# Design review: an antibody Fv against ArsR2

The target is the putative arsenical resistance operon repressor ArsR2 from Halobacterium salinarum.

Target sequence: MVQDATADGVMDASDACCAPPGNVDSDAMATDLQVLSAMGNDTRYELLRRIANADDGVCVCDLEATVGVSQSAVSQALSRLYTAGLVTRRKEGSWRYYEPTETTEVLLETLDDLRGNHE

Starting Fv, numbered sequentially along each chain: VH: QVQLVQSGAEVKKPGASVKVSCKASGYTFTSYAINWVRQAPRQGLEWMGMIFTFYGVTRYAQKFKDRVTMTRDTSTSTVYMELSSLRSEDTAVYYCARRSGSSSLTPFEYWGQGTLVTVSS VL: DIVMTQTPLSLSVTPGQPASISCRSSESLQGRGRRRRRYWYLHKPGQPPQLLIYLVSNRASGVPDRFSGSGSGTDFTLKISRVEAEDVGVYYCMQIRLGLATFGGGTKVEIK

Folding the sequences together gives this model.
């Protein structure tokens, strides 16, 4: 059955199909799509999980050693995650470290909850 | 320079409500959550909850979840914490706090000056 | 859900002597890396809490090297190698998981 409300203005149960489509906040939509599209890639998602699961910040060199793609692909993936607000980075001496944001922690926990248990 | 400035002290009777404000400045307000922590004389520091300022989503400590409401106004960069059904044990100094960065590994670093709420008959 | 238990509840220390404060979490198996998100704060009346140690063992900026943190698993410790008068106050361990924070019950440190 169609879920839109009729445009005729009279809303009784027998004639109403559904409510009109809700409005979209275009700024919120753009932010959400930036986050979701950043996560929606094999390399970026693996990097994100490894960063989120670490006890401390993760050195970029350790990340490069663990994934099977080029250094430039890792750099581009990390930059995309950073721009989406999913990771932060800091410099300590000559090394760059990546750390998760609260957004990442909540999203990954939500995915874990939806799957039930992924052990 | 990050600053959190809170509203002034309040005296309330049992059963009333209190609403404390925390005005933020010196950073992008919507990029950081604001947390509320109170210090009660007998109970020490207690985390009450937090609000993600961009979306307005809240998370509350189980102890307070039925009595606390946190809201924000992005146009004034202000967060509000309202605690209802006040009891004498709610007498405390209430602090707003922000983490030192957007990383989930960062501690609370920036604190408001504190707001004393006294609940007495 | 997580409980943070501090011992002792109070310490009375002769100036210049060491102090040790323990914190034990009820620990969750959730998020293996999150076990290291342990912090220590000092709270003095009339002031906001002051960060001393972050991520188990790192001293915050401006904190003297007589303060050190250690621990693993569910058990964490703050040590003060030589207690000084300005160290008086209530010490709290704290953890954060998924934006949810928990403080320990506090340990009051006084000078004898």
């Amino acid at each position: 059955m169609v879920q839109d409300a009729t445009a005729d203005g009279v809303m009784d149960a027998s004639d109403a199909c559904c409510a009109p489509p809700g409005n979209v906040d275009s700024d919120a939509m753009a932010t959400d799509l930036q986050v979701l599209s950043a996560m929606g890639n094999d390399t970026r998602y693996e990097l994100l999980r490894r960063i989120a699961n670490a006890d401390d910040g993760v050195c970029v060199c350790d990340l490069e050693a663990t994934v099977g793609v080029s250094q430039s692909a890792v750099s581009q993936a990390l930059s995309r995650l950073y721009t989406a607000g999913l990771v932060t980075r800091r410099k300590e001496g000559s090394w760059r470290y990546y750390e998760p944001t609260e957004t990442t922690e909540v999203l990954l926990e939500t995915l874990d909850d939806l799957r039930g248990n992924h052990e | 320079q990050v600053q959190l400035v809170q509203s002034g002290a309040e005296v309330k009777k049992p059963g009333a409500s209190v609403k404390v404000s925390c005005k933020a400045s010196g950073y992008t307000f919507t990029s950081y959550a604001i947390n509320w922590v109170r210090q009660a004389p007998r109970q020490g520091l207690e985390w009450m909850g937090m609000i993600f300022t961009f979306y307005g989503v809240t998370r509350y400590a189980q102890k307070f979840k039925d009595r606390v409401t946190m809201t924000r106004d992005t146009s004034t960069s202000t967060v509000y914490m309202e605690l209802s059904s006040l009891r004498s044990e709610d007498t405390a100094v209430y602090y707003c706090a922000r983490r030192s960065g957007s990383s989930s590994l960062t501690p609370f670093e920036y604190w408001g000056q504190g707001t004393l709420v006294t609940v007495s008959s | 859900d997580i409980v943070m238990t501090q011992t002792p509840l109070s310490l009375s220390v002769t100036p210049g002597q060491p102090a040790s404060i323990s914190c034990r979490s009820s620990e969750s198996l959730q998020g293996r890396g999150r076990r290291r998100r342990r912090y220590w704060y000092l709270h003095k009346p009339g002031q906001p809490p002051q960060l001393l140690i972050y991520l188990v063992s790192n001293r915050a900026s401006g904190v003297p090297d007589r303060f050190s943190g250690s621990g693993s698993g569910t058990d964490f410790t703050l040590k003060i190698s030589r207690v000084e008068a300005e160290d008086v106050g209530v010490y709290y361990c704290m953890q954060i998981r998924l934006g949810l924070a928990t403080f320990g019950g506090g340990t009051k440190v006084e000078i004898k």

All structures and binding changes described here are computational predictions, not experimental observations.

## Heavy-chain CDR-H2 and the loops facing target D55 and D56

The first candidate mutates Y to D at heavy-chain position 55, where the tyrosine hydrogen-bonds to target D32. In this variant, predicted recognition of the target is poorer, and the starting Fv remains the working design. The model cannot place the mutant reliably. One plausible reason is that an aspartate would bring negative charge toward the already acidic target D32.

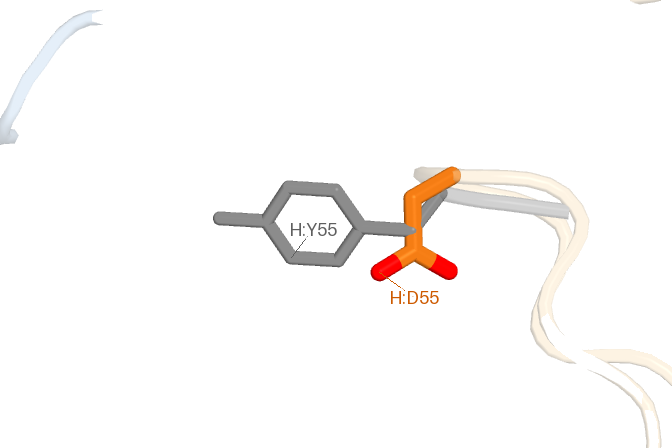
Y to D at heavy-chain position 55, with the old binder overlaid on the new pose; close-ups show old side chains in gray, new ones in orange and target residues in blue, though none is near enough to appear here. Each close-up shows one of several predicted models, with close polar atoms joined by dashes; only those that persist from model to model count as bonds in the text.

The next candidate combines S to N at heavy-chain position 102, R to H at light-chain position 36 and L to K at light-chain position 55. The serine grazes target T88 and P100 through E102, the arginine rests on target D55, and the leucine just reaches target D56. Put simply, the binder is predicted to hold on about as before, and the mutations are not kept. The pose shifts, with the asparagine keeping the same faint contacts and the histidine finding no stable partner. Light-chain K55 forms a salt bridge with target D56 but sits near the positive target R90, so gains and losses may cancel.

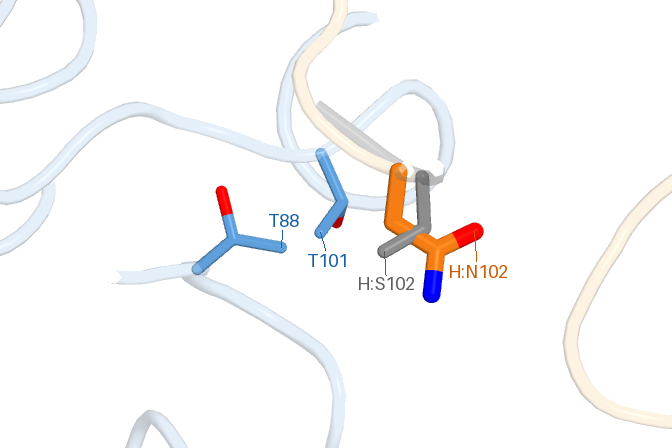
S to N at heavy-chain position 102, with target T88 and T101.

Another combination takes Y to I at heavy-chain position 55, R to H at light-chain position 36 and L to R at light-chain position 55. The old residues meet target D32, D55 and, lightly, D56, respectively. The computed verdict is detrimental, and the set is dropped. No dependable pose emerges, so contacts cannot explain the loss, and no single mutation can be blamed.

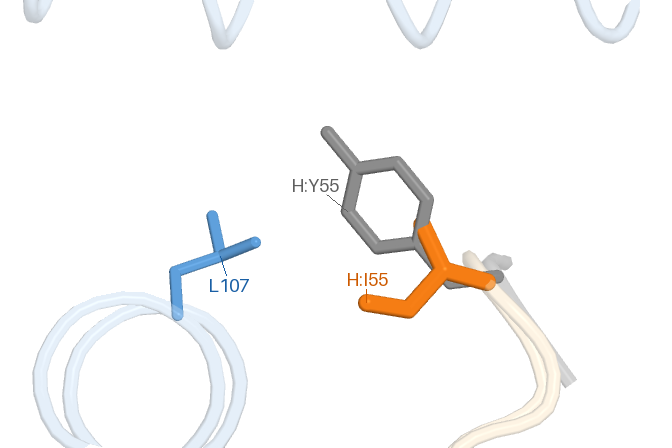
Y to I at heavy-chain position 55, overlaid on the new pose, with target L107.

In CDR-H3, L to Y at heavy-chain position 105 replaces a side chain lying against target D56 and E99. Swapped into the working design, it leaves predicted binding essentially unaltered and is not retained. The tyrosine keeps both contacts, adds target P100 and hydrogen-bonds to the backbone of target A54 and D56. Neighboring heavy-chain S103 and S104 lose some packing, which may offset the new bonds.

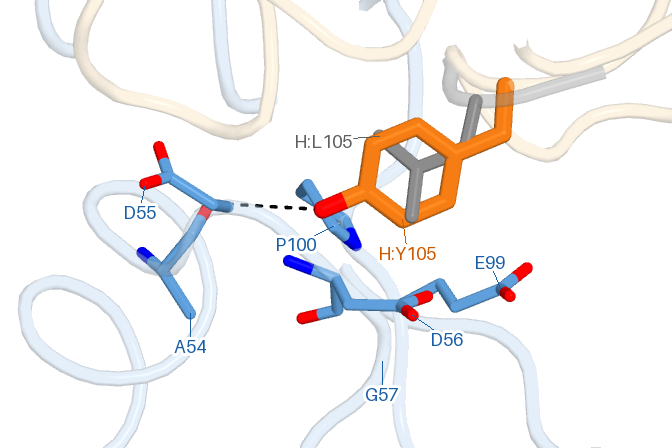
L to Y at heavy-chain position 105, with target A54, D55, D56, G57, E99 and P100.

F to S at heavy-chain position 54 removes a ring that only brushes target T31. For modelled binding, the mutation is neutral, and the phenylalanine stays. The serine makes no lasting contact, and heavy-chain Y55 loses its hydrogen bond to target D32. Neither the ring nor that bond appears to contribute much.

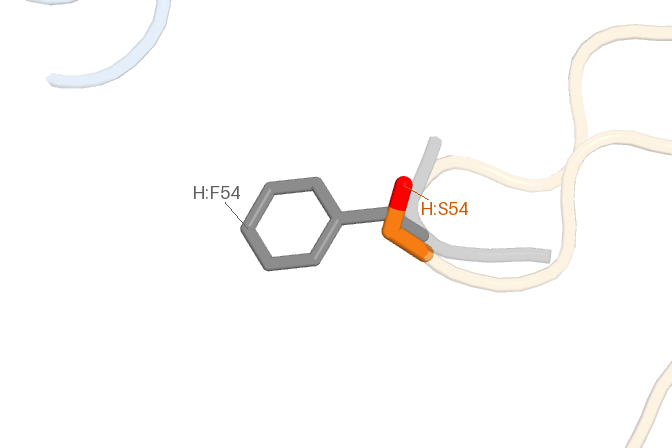
F to S at heavy-chain position 54, overlaid on the new pose, with no target residue close enough to draw.

Y to L at heavy-chain position 55 exchanges the hydrogen-bond partner of target D32 for an aliphatic side chain. Predicted recognition is intact in this variant, but the working design keeps its tyrosine. The leucine lightly touches target D32 and L107, while heavy-chain A33 and M50 gain contacts with target E102. The hydrogen bond again looks dispensable, suggesting that the earlier aspartate suffers from its charge or its loss of nonpolar bulk.

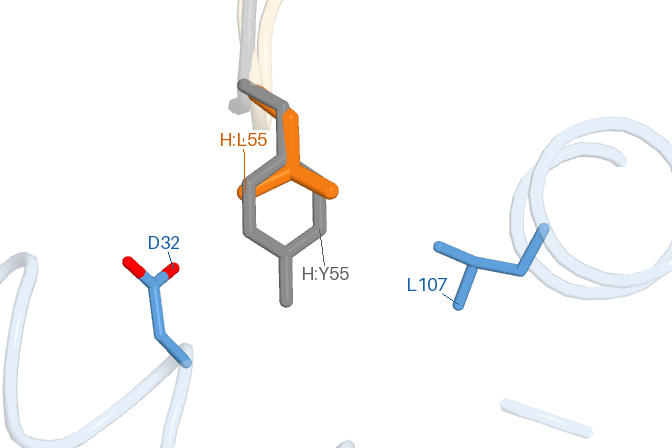
Y to L at heavy-chain position 55, overlaid on the new pose, with target D32 and L107.

## The CDR3 loops along target E99 to E109

This candidate has three heavy-chain mutations: R to N at position 99, S to E at position 100 and S to K at position 102. Heavy-chain R99 forms a salt bridge with target E102, heavy-chain S100 has no regular partner, and heavy-chain S102 skims target T88 and P100 through E102. In short, the binder is expected to stick less tightly, and the set is discarded. Its pose is uncertain. Removing a salt bridge while adding a glutamate near an acidic surface is a plausible cause, though the mutations are not tested separately.

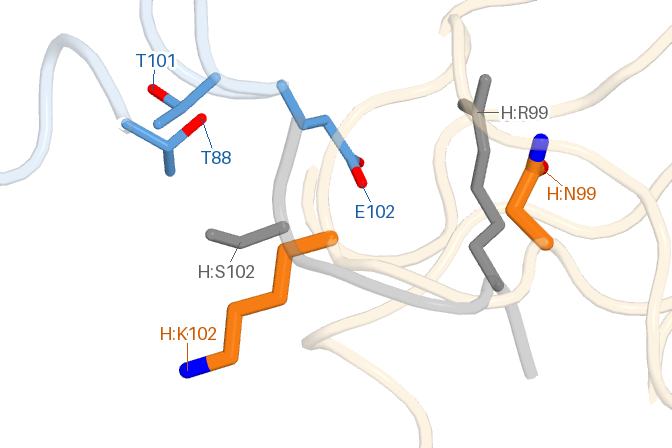
S to K at heavy-chain position 102 and R to N at heavy-chain position 99, with target T88, T101 and E102.

L to G at light-chain position 98 removes a CDR-L3 side chain that presses against target E105 and E109. The model's verdict is beneficial, and this becomes the working design. The glycine only grazes target E105, V106 and E109. Light-chain R37 gains a hydrogen bond to the backbone of target A52, while light-chain R34 loses its salt bridge to target E105. Leucine may be a poor neighbor for two glutamates, screening them from water without offering a polar partner.

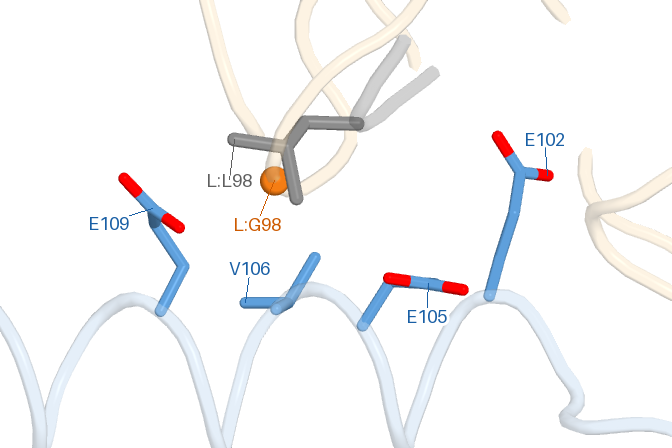
L to G at light-chain position 98, with target E102, E105, V106 and E109.

S to I at heavy-chain position 103 replaces a serine that sits against target E99 and hydrogen-bonds to it. Introduced into the working design, it severely impairs predicted binding and is rejected. The model finds no convincing placement. Isoleucine lacks the hydroxyl, and its branched bulk probably fits badly where the loop runs close to the target.

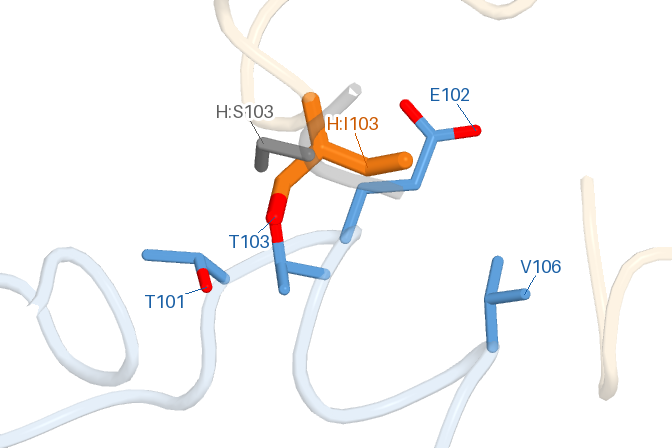
S to I at heavy-chain position 103, overlaid on the new pose, with target T101, E102, T103 and V106.

G to H at light-chain position 98 restores a side chain where glycine skims target E105, V106 and E109. For predicted binding this is neutral, so glycine is carried forward. The histidine hydrogen-bonds to target E105, while light-chain R37 loses its bonds to target A52 and E105. Since a large polar residue is tolerated, leucine's drawback seems to be its hydrophobicity or shape more than its size.

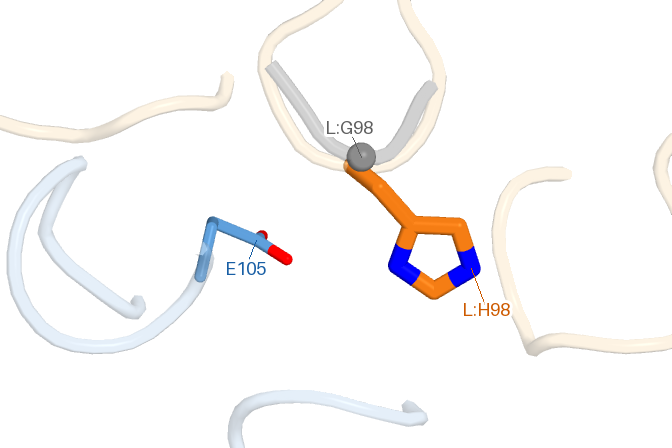
G to H at light-chain position 98, overlaid on the new pose, with target E105.

## Light-chain CDR-L1 and the target loop from A54 to G57

R to N at light-chain position 37 shortens a residue that bonds to the backbone of target A52 and pairs with target E105. In this variant, computed recognition is better, and the mutation joins the working design. The pose shifts, and the asparagine hydrogen-bonds to the backbone of target D55 and rests on target D56. The backbone of light-chain R36 also bonds to target D56, and heavy-chain V57 meets target V106. The benefit may come from this wider reseating, despite the lost salt bridge.

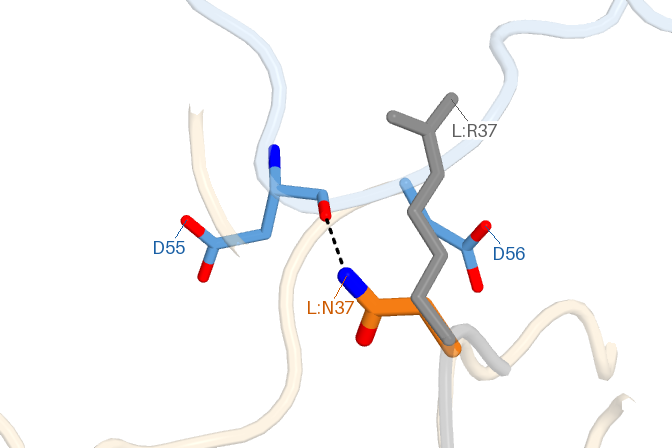
R to N at light-chain position 37, overlaid on the new pose, with target D55 and D56.

R to T at light-chain position 35 replaces an arginine in only glancing contact with target D56. Put simply, it is predicted to loosen the binder's hold, and the arginine stays. The threonine contacts and hydrogen-bonds to target D55, but the pose moves. Heavy-chain S104 loses a hydrogen bond to target P100, light-chain R36 loses its bond to target D56, and heavy-chain F52 leaves target V106. Those losses, or the reduced positive charge beside an acidic loop, may outweigh the local gain.

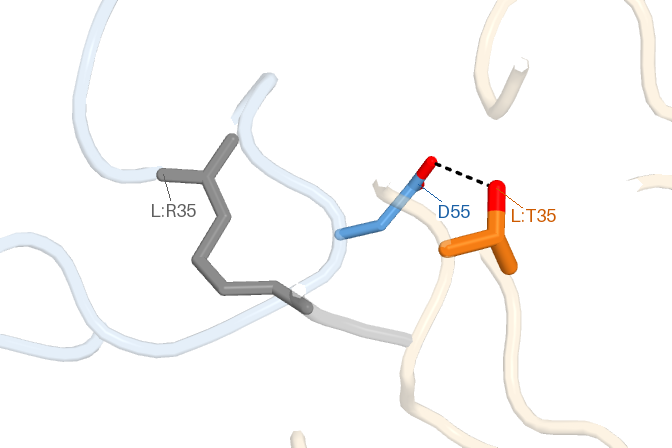
R to T at light-chain position 35, overlaid on the new pose, with target D55.

The next candidate joins S to D at heavy-chain position 102 with Q to R at light-chain position 30 and N to R at light-chain position 37. The serine lightly meets target T88 and P100 through E102, the glutamine has no consistent contact, and the asparagine engages target D55 and D56. The predicted effect is detrimental, and none is adopted. In a shifted pose, the aspartate lies against target T88, light-chain R30 reaches target G116, N117 and E119, and light-chain R37 bonds to target A52, A54 and E105. Heavy-chain F52 loses its packing against target E102 and V106. Reversing the favorable asparagine mutation probably contributes, but this candidate does not isolate it.

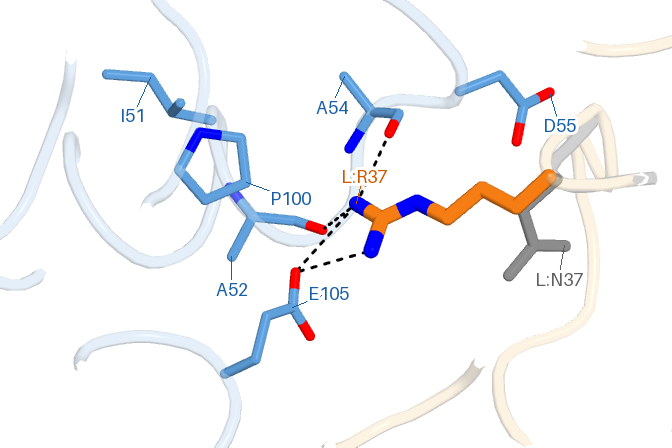
N to R at light-chain position 37, overlaid on the new pose, with target I51, A52, A54, D55, P100 and E105.

## Both chains around target P100 and the following helix

This candidate combines T to P at heavy-chain position 53, S to A at heavy-chain position 104 and G to T at light-chain position 99. The old threonine has no stable target contact, and the glycine just reaches target E105. The serine hydrogen-bonds to target P100 and E105 and also pairs backbone to backbone with that proline. Swapped into the working design, the three mutations boost predicted binding and are kept.

The pose shifts, and heavy-chain A104 preserves the backbone pairing while nestling against target P100 and E105. Light-chain T99 lies along target E105, V106 and E109, hydrogen-bonding to the last of these. Heavy-chain P53 stays off the target but might stiffen its loop. Closer packing along the helix is a reasonable explanation, though credit belongs to the set as a whole.

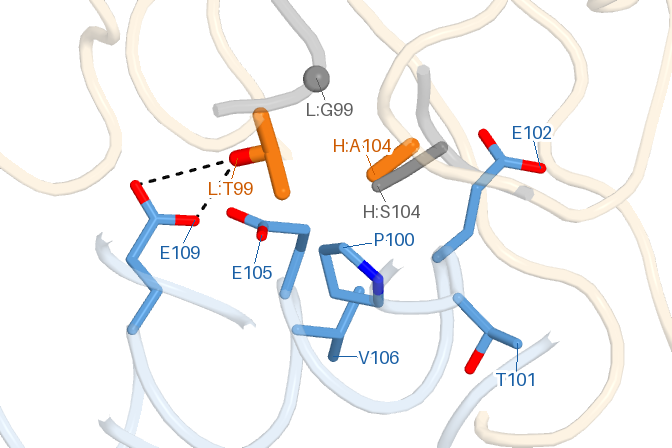
S to A at heavy-chain position 104 and G to T at light-chain position 99, with target P100, T101, E102, E105, V106 and E109.

## The interface as a whole

This working design is the best overall, with a confidently modelled interface and far better predicted binding than the starting Fv. It carries heavy-chain P53 and A104 and light-chain N37, G98 and T99.

Final sequence: VH: QVQLVQSGAEVKKPGASVKVSCKASGYTFTSYAINWVRQAPRQGLEWMGMIFPFYGVTRYAQKFKDRVTMTRDTSTSTVYMELSSLRSEDTAVYYCARRSGSSALTPFEYWGQGTLVTVSS VL: DIVMTQTPLSLSVTPGQPASISCRSSESLQGRGRRRNRYWYLHKPGQPPQLLIYLVSNRASGVPDRFSGSGSGTDFTLKISRVEAEDVGVYYCMQIRGTLATFGGGTKVEIK

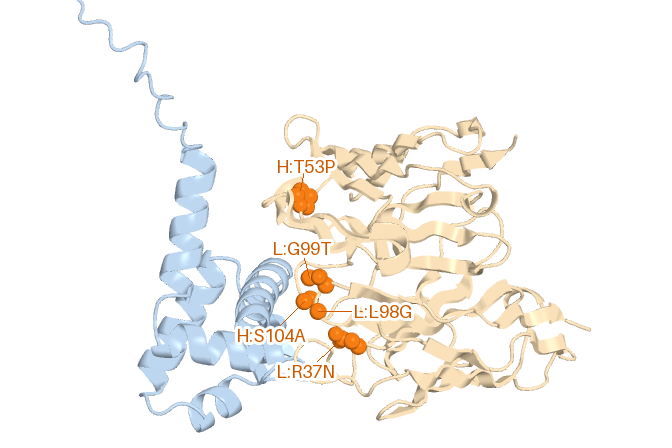
The final complex, with the target in pale blue, the binder in pale orange and side chains that differ from the start as orange spheres.

The predictions favor a binder that lays CDR-H3 closely along target E99 to E102. Heavy-chain S102 and A104 supply backbone hydrogen bonds, heavy-chain S103 offers a small hydroxyl side chain to target E99, and heavy-chain R99 pairs with target E102. Nearby, aromatic or aliphatic residues at heavy-chain positions 52, 55 and 57 cover target V106 and L107.

They also favor positive charge toward the surrounding acids. Light-chain R32, R34, R35 and R36 collectively meet target D55, D56, E105 and D112, and heavy-chain R59 pairs with target E109. Charge is not preferred everywhere, however: asparagine outperforms arginine at light-chain position 37. Against the helix, glycine or histidine suits light-chain position 98, and threonine at light-chain position 99 fits as part of its combination.

The predictions argue against aspartate at heavy-chain position 55, leucine at light-chain position 98, threonine in place of light-chain R35 and, most strongly, isoleucine at heavy-chain position 103. They also counsel against judging a mutation by its own new bonds, since these can come at the expense of contacts elsewhere.